Stepwise editing of an antibody Fv against PTS cellobiose transporter subunit IIB

Target, from Bacillota (possibly a single domain of the protein): MKKVLIICAAGMSSSLIAKKTTDFFKTKNVPIELDATTVSKAPQLIQRGDFDFYLVSPQAKMSYEGLAKEAEKMGLPIDNIPPQSYIPTEAGITSLAKQVFTQLKPQLQAEK

Starting Fv: VH: QVQLVQSGAELKKPGSSVKVSCKASGYNTEYFVINWVKQAPGQGLEWIGRIDIRHGWTHYNQDFKDKATLTVDKSTNTAYMELSSLRSEDTAVYYCARRRKRRFADWGQGTLVTVSS VL: DIQMTQSPSTLSASVGDRVTITCKASENIDDHLSWYQQKPGKAPKLLIYGASTLRTGVPSRFSGSGSGTDFTLTISSLQPDDFATYYCGQANPDSATFGQGTKVEVK

The site comprised target residues Q47 to D52, the stretch from Y64 to I78, and a helical face bearing Q103, P106, Q107 and A110. Binder residues are prefixed HC (heavy chain) or LC (light chain), and unprefixed residues belong to the target. Numbering is sequential along each chain. All structures and binding outcomes were computed, not measured. Each step was made on the current lead, initially the starting Fv, and compared with it.

In step 1, HC R99->E severely compromised predicted affinity. The CDR-H3 arginine had lain against M74 and hydrogen-bonded to the K73 backbone. The variant could not be placed reliably, so its contacts were unknown, although an added negative charge may have suited this partly acidic site poorly.

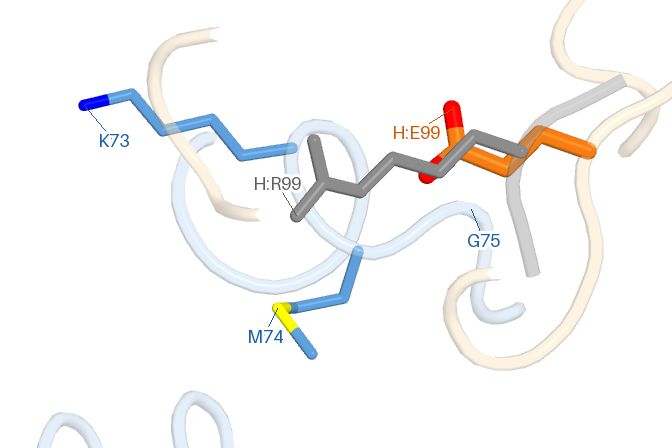
HC R99->E near target K73, M74 and G75, with the old side chain gray, the new one orange and target residues blue. Throughout, dashed lines are the polar contacts of just the one model drawn; some don't hold up in repeat predictions, and the text doesn't count them.

Step 2, HC K101->I, gave a far weaker binder by the model's reckoning. This CDR-H3 lysine had formed a salt bridge with D52, touched G49 and L76, and hydrogen-bonded to the backbones of G49 and M74. No dependable complex emerged, but isoleucine could not have supplied the charge pairing.

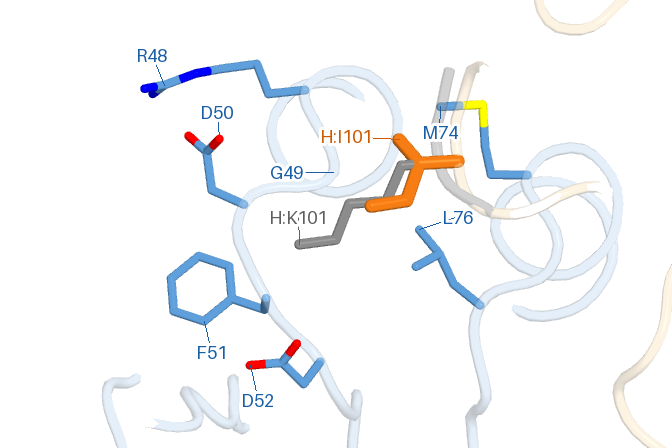
HC K101->I beside target G49, D52, M74 and L76.

With LC P93->W in step 3, the modelled complex seemed more loosely bound. The CDR-L3 proline had rested on K73 and M74. The variant's placement was uncertain, leaving crowding by the large indole as a conjecture.

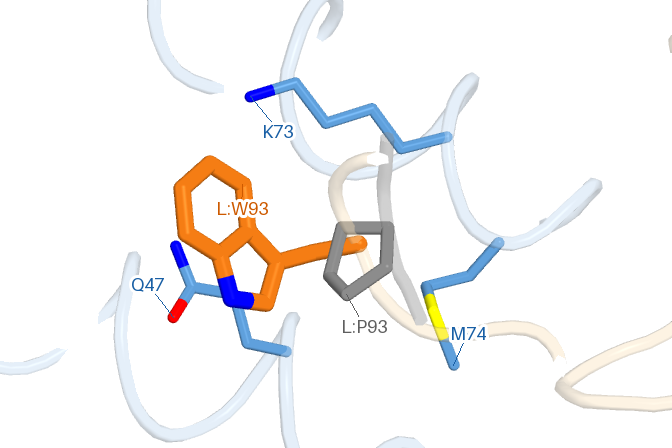
LC P93->W near target Q47, K73 and M74.

With HC H55->R in step 4, predicted binding came out stronger. The CDR-H2 histidine had only grazed E72, whereas arginine formed salt bridges with both E65 and E72. Its length and positive charge probably suited these glutamates, two turns apart on one helix. HC Y31 also gained contact with E72 and L76, while HC R99 lost its bond to K73. The edit was carried forward.

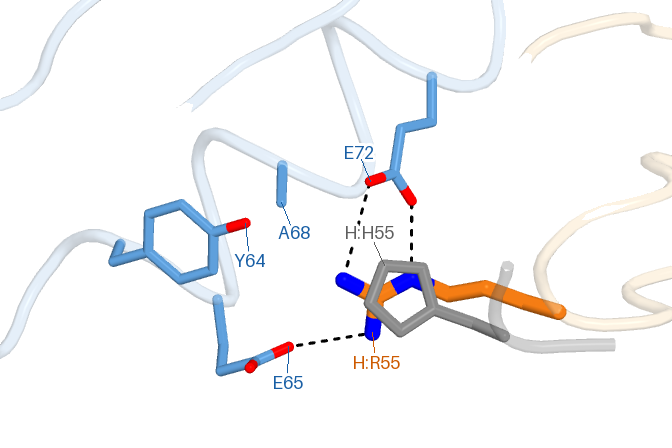
HC H55->R alongside target Y64, E65, A68 and E72.

The HC Y27->S variant of step 5 was predicted to bind far more weakly than the current lead. The CDR-H1 tyrosine had covered P106, Q107 and A110, but serine reached only P106, suggesting that this helical face needed a broad side chain.

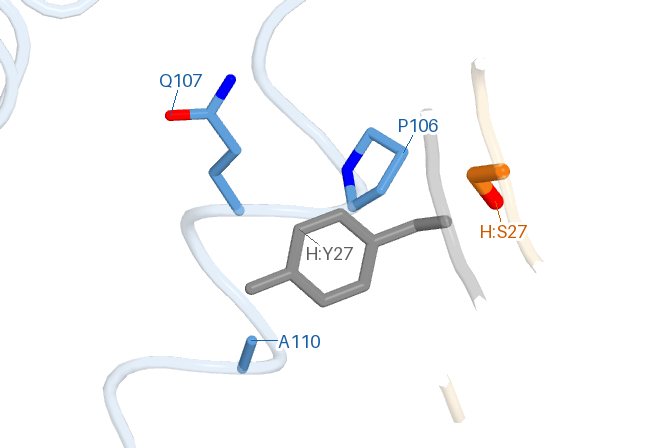
HC Y27->S against target P106, Q107 and A110.

Step 6 retested LC P93->W on the current lead, and predicted affinity fell sharply. Tryptophan touched Q47 and K73 but gave up proline's contact with M74. Across the interface, HC Y27 lost Q107 and A110, so the bulky ring may have shifted the whole Fv.

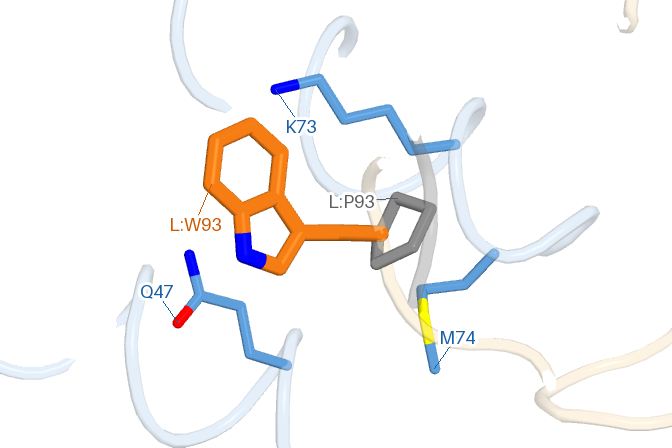
LC P93->W with target Q47, K73 and M74.

Step 7, HC K101->T, yielded a much weaker binder according to the model. Threonine still touched G49 and L76 and kept the main-chain bond to M74, but lost the D52 salt bridge and the hydrogen bond to G49. Together with the isoleucine result, this pointed to lysine's long, charged side chain as the important feature.

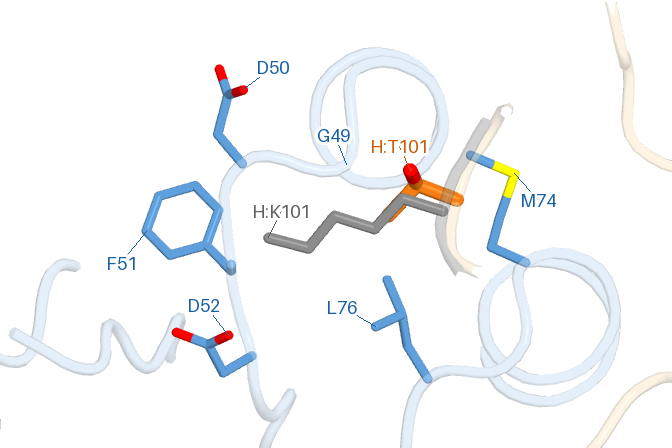
HC K101->T beside target G49, D52, M74 and L76.

With HC Y27->R in step 8, the predicted complex seemed less tightly held. Arginine retained P106 and hydrogen-bonded to Q109, but left Q107 and A110, and HC Y31 and HC K101 also lost contacts. A new polar bond apparently did not replace the flat aromatic surface.

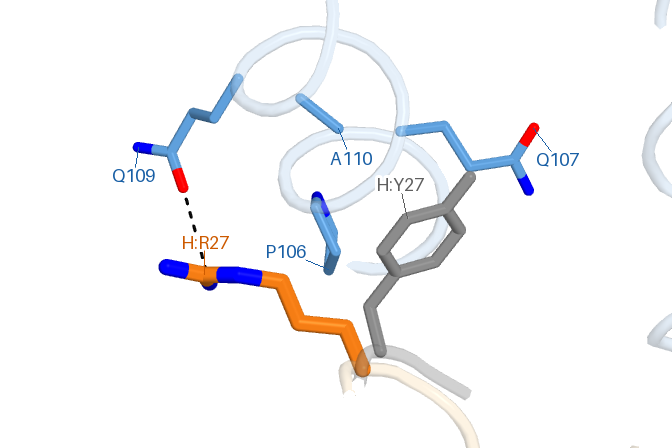
HC Y27->R against target P106, Q107, Q109 and A110.

After HC Y31->N in step 9, computed binding came out weaker. This CDR-H1 tyrosine had spanned E72, L76 and P77, whereas asparagine touched only P77. The lost coverage presumably outweighed polar gains elsewhere, including a salt bridge from HC R100 to E111.

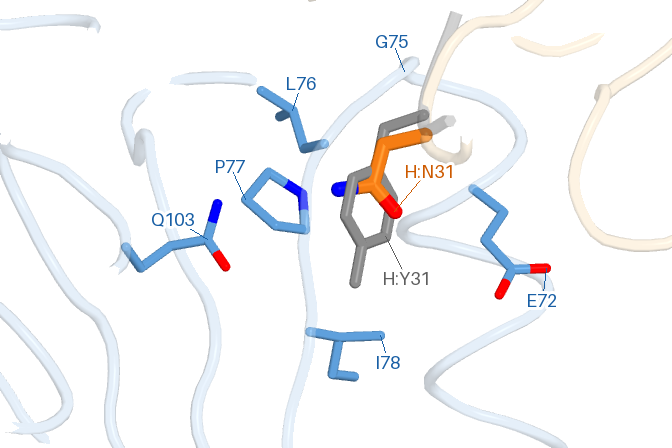
HC Y31->N near target E72, L76 and P77.

The step 10 variant, combining HC R50->P with LC D94->W, was a far weaker predicted binder. Proline removed a positive charge from beside K73, but tryptophan abolished the aspartate's salt bridge to that lysine and merely brushed Q47. The lost ion pair or a proline-distorted CDR-H2 could have been responsible, as neither edit was tested alone.

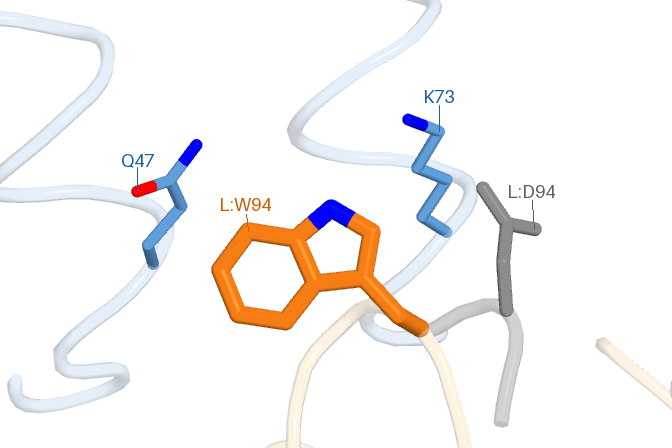
LC D94->W near target Q47 and K73.

In step 11, HC R100->Y improved predicted affinity. The CDR-H3 arginine had paired with D52 but also sat near the positively charged K2. Tyrosine hydrogen-bonded to D52 and lay against L76. It probably relieved repulsion and added nonpolar contact, while HC K101 still supplied a countercharge for D52. This variant became the current lead.

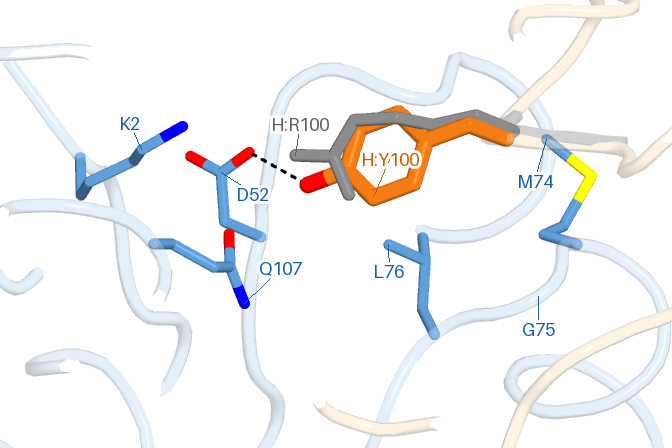
HC R100->Y among target K2, D52, L76 and Q107.

Step 12 paired HC N28->P with HC Y31->F and, by the model's estimate, weakened binding. Proline exchanged asparagine's hydrogen bond to Q103 for contact with P106. Phenylalanine kept L76 and P77 but no longer touched E72. Either lost polar group might have mattered.

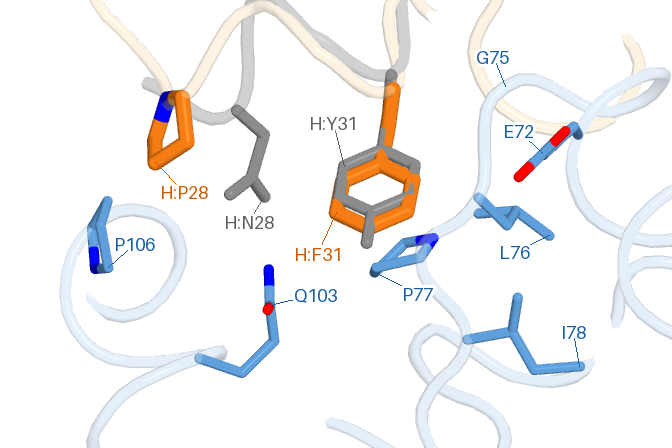
HC N28->P and HC Y31->F near target E72, L76, P77, Q103 and P106.

With LC D31->N and LC R55->Q in step 13, the modelled complex seemed about as tightly bound. Neither position, in CDR-L1 and CDR-L2 respectively, engaged the target consistently before or after editing. The current lead was kept.

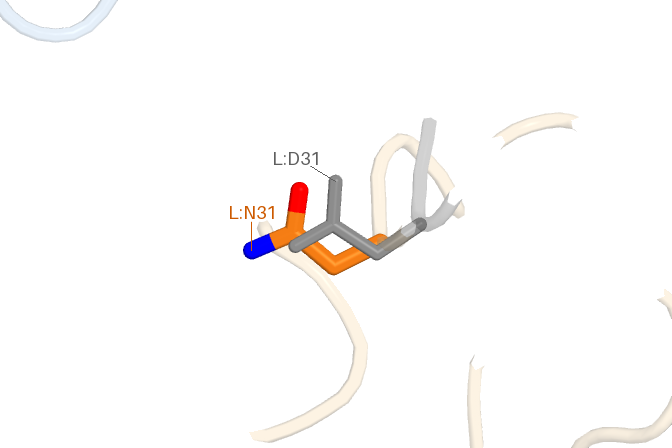
LC D31->N, with no target residue near enough to be drawn.

With LC R55->Q alone in step 14, predicted binding came out about equal to that of the current lead, which was retained. The position again lay clear of the target, suggesting that its charge contributed little.

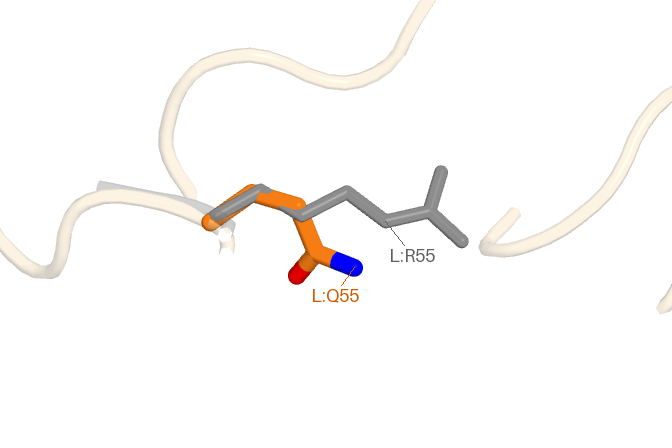
LC R55->Q, with no target residue within drawing range.

The step 15 variant, HC Y27->I with HC R55->Q, was expected to bind far more weakly. Isoleucine touched only P106 of the tyrosine's three partners, and glutamine lost the salt bridges to E65 and E72. Both losses agreed with earlier steps, although their shares could not be separated.

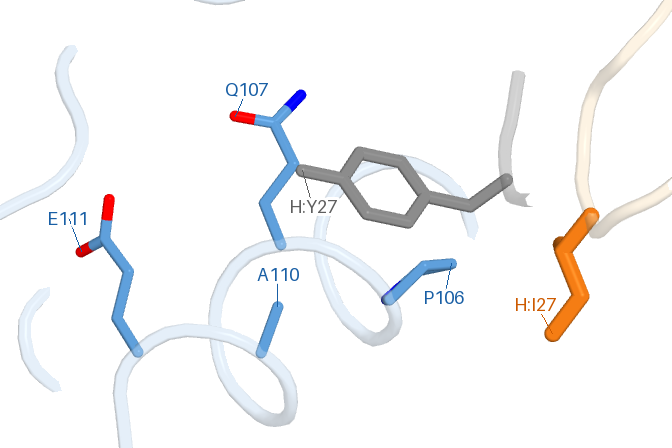
HC Y27->I against target P106, Q107, A110 and E111.

In step 16, HC R99->K with LC P93->R compromised predicted affinity. Lysine kept the M74 contact and restored the bond to the K73 backbone. The new arginine formed a salt bridge with E70 but brought positive charge close to K73. That repulsion, or the loss of proline's rigidity, may have outweighed the gains, though a cost from the lysine was not excluded.

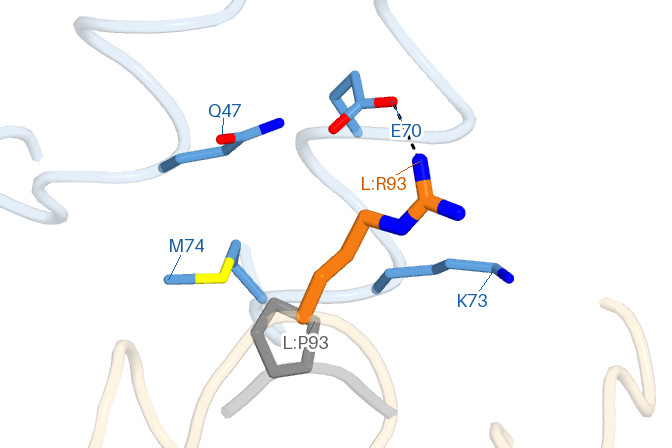
LC P93->R among target Q47, E70, K73 and M74.

Step 17, LC A91->L with LC N92->T, gave a stronger binder in the model. Neither CDR-L3 position made lasting contact with the target, before or after. Neighbouring LC P93 moved from K73 to Q47, and HC V33 gained contact with K73. The contacts did not clearly explain the gain, although the loop may have been reshaped. Both edits were kept.

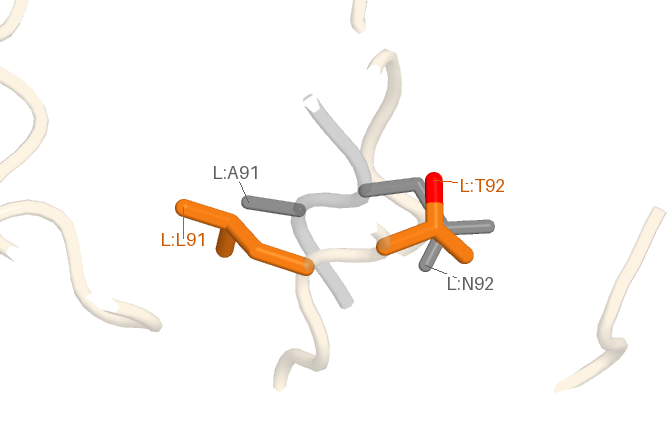
LC A91->L and LC N92->T, with no target residue close enough to be drawn.

The best design overall carried HC H55->R, HC R100->Y, LC A91->L and LC N92->T. Its interface was modelled with confidence, and it was predicted to bind far better than the starting Fv.

Final Fv: VH: QVQLVQSGAELKKPGSSVKVSCKASGYNTEYFVINWVKQAPGQGLEWIGRIDIRRGWTHYNQDFKDKATLTVDKSTNTAYMELSSLRSEDTAVYYCARRYKRRFADWGQGTLVTVSS VL: DIQMTQSPSTLSASVGDRVTITCKASENIDDHLSWYQQKPGKAPKLLIYGASTLRTGVPSRFSGSGSGTDFTLTISSLQPDDFATYYCGQLTPDSATFGQGTKVEVK

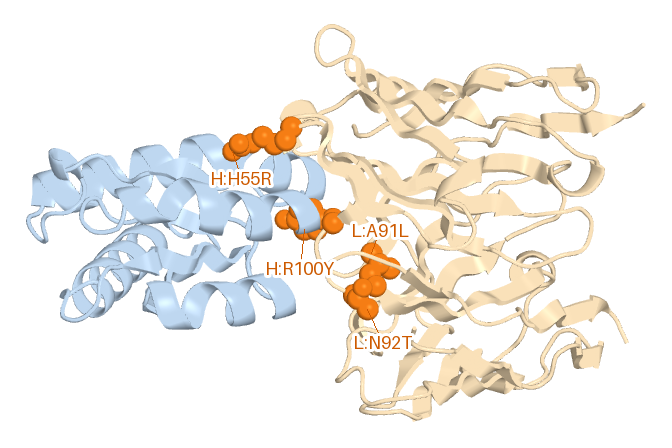
The whole final complex, with the target pale blue, the binder pale orange and side chains differing from the start as orange spheres.

Overall, the predictions favored long, positively charged side chains facing the target's acidic groups, with lysine at HC 101 for D52 and arginine at HC 55 for E65 and E72. They favored tyrosine on the more nonpolar surfaces, at HC 27 over P106, Q107 and A110, at HC 31 over L76 and P77, and at HC 100 between D52 and L76. Arginine at HC 99 against M74 and proline at LC 93 were best retained. Evidence from paired edits alone supported asparagine at HC 28 for Q103, aspartate at LC 94 for K73, and leucine with threonine at LC 91 and 92.

The predictions argued against replacing the tyrosines at HC 27 and HC 31, removing the charge at HC 101, reversing it at HC 99, or placing tryptophan at LC 93. Positive charge seemed useful opposite acidic residues and less so near K2 or K73.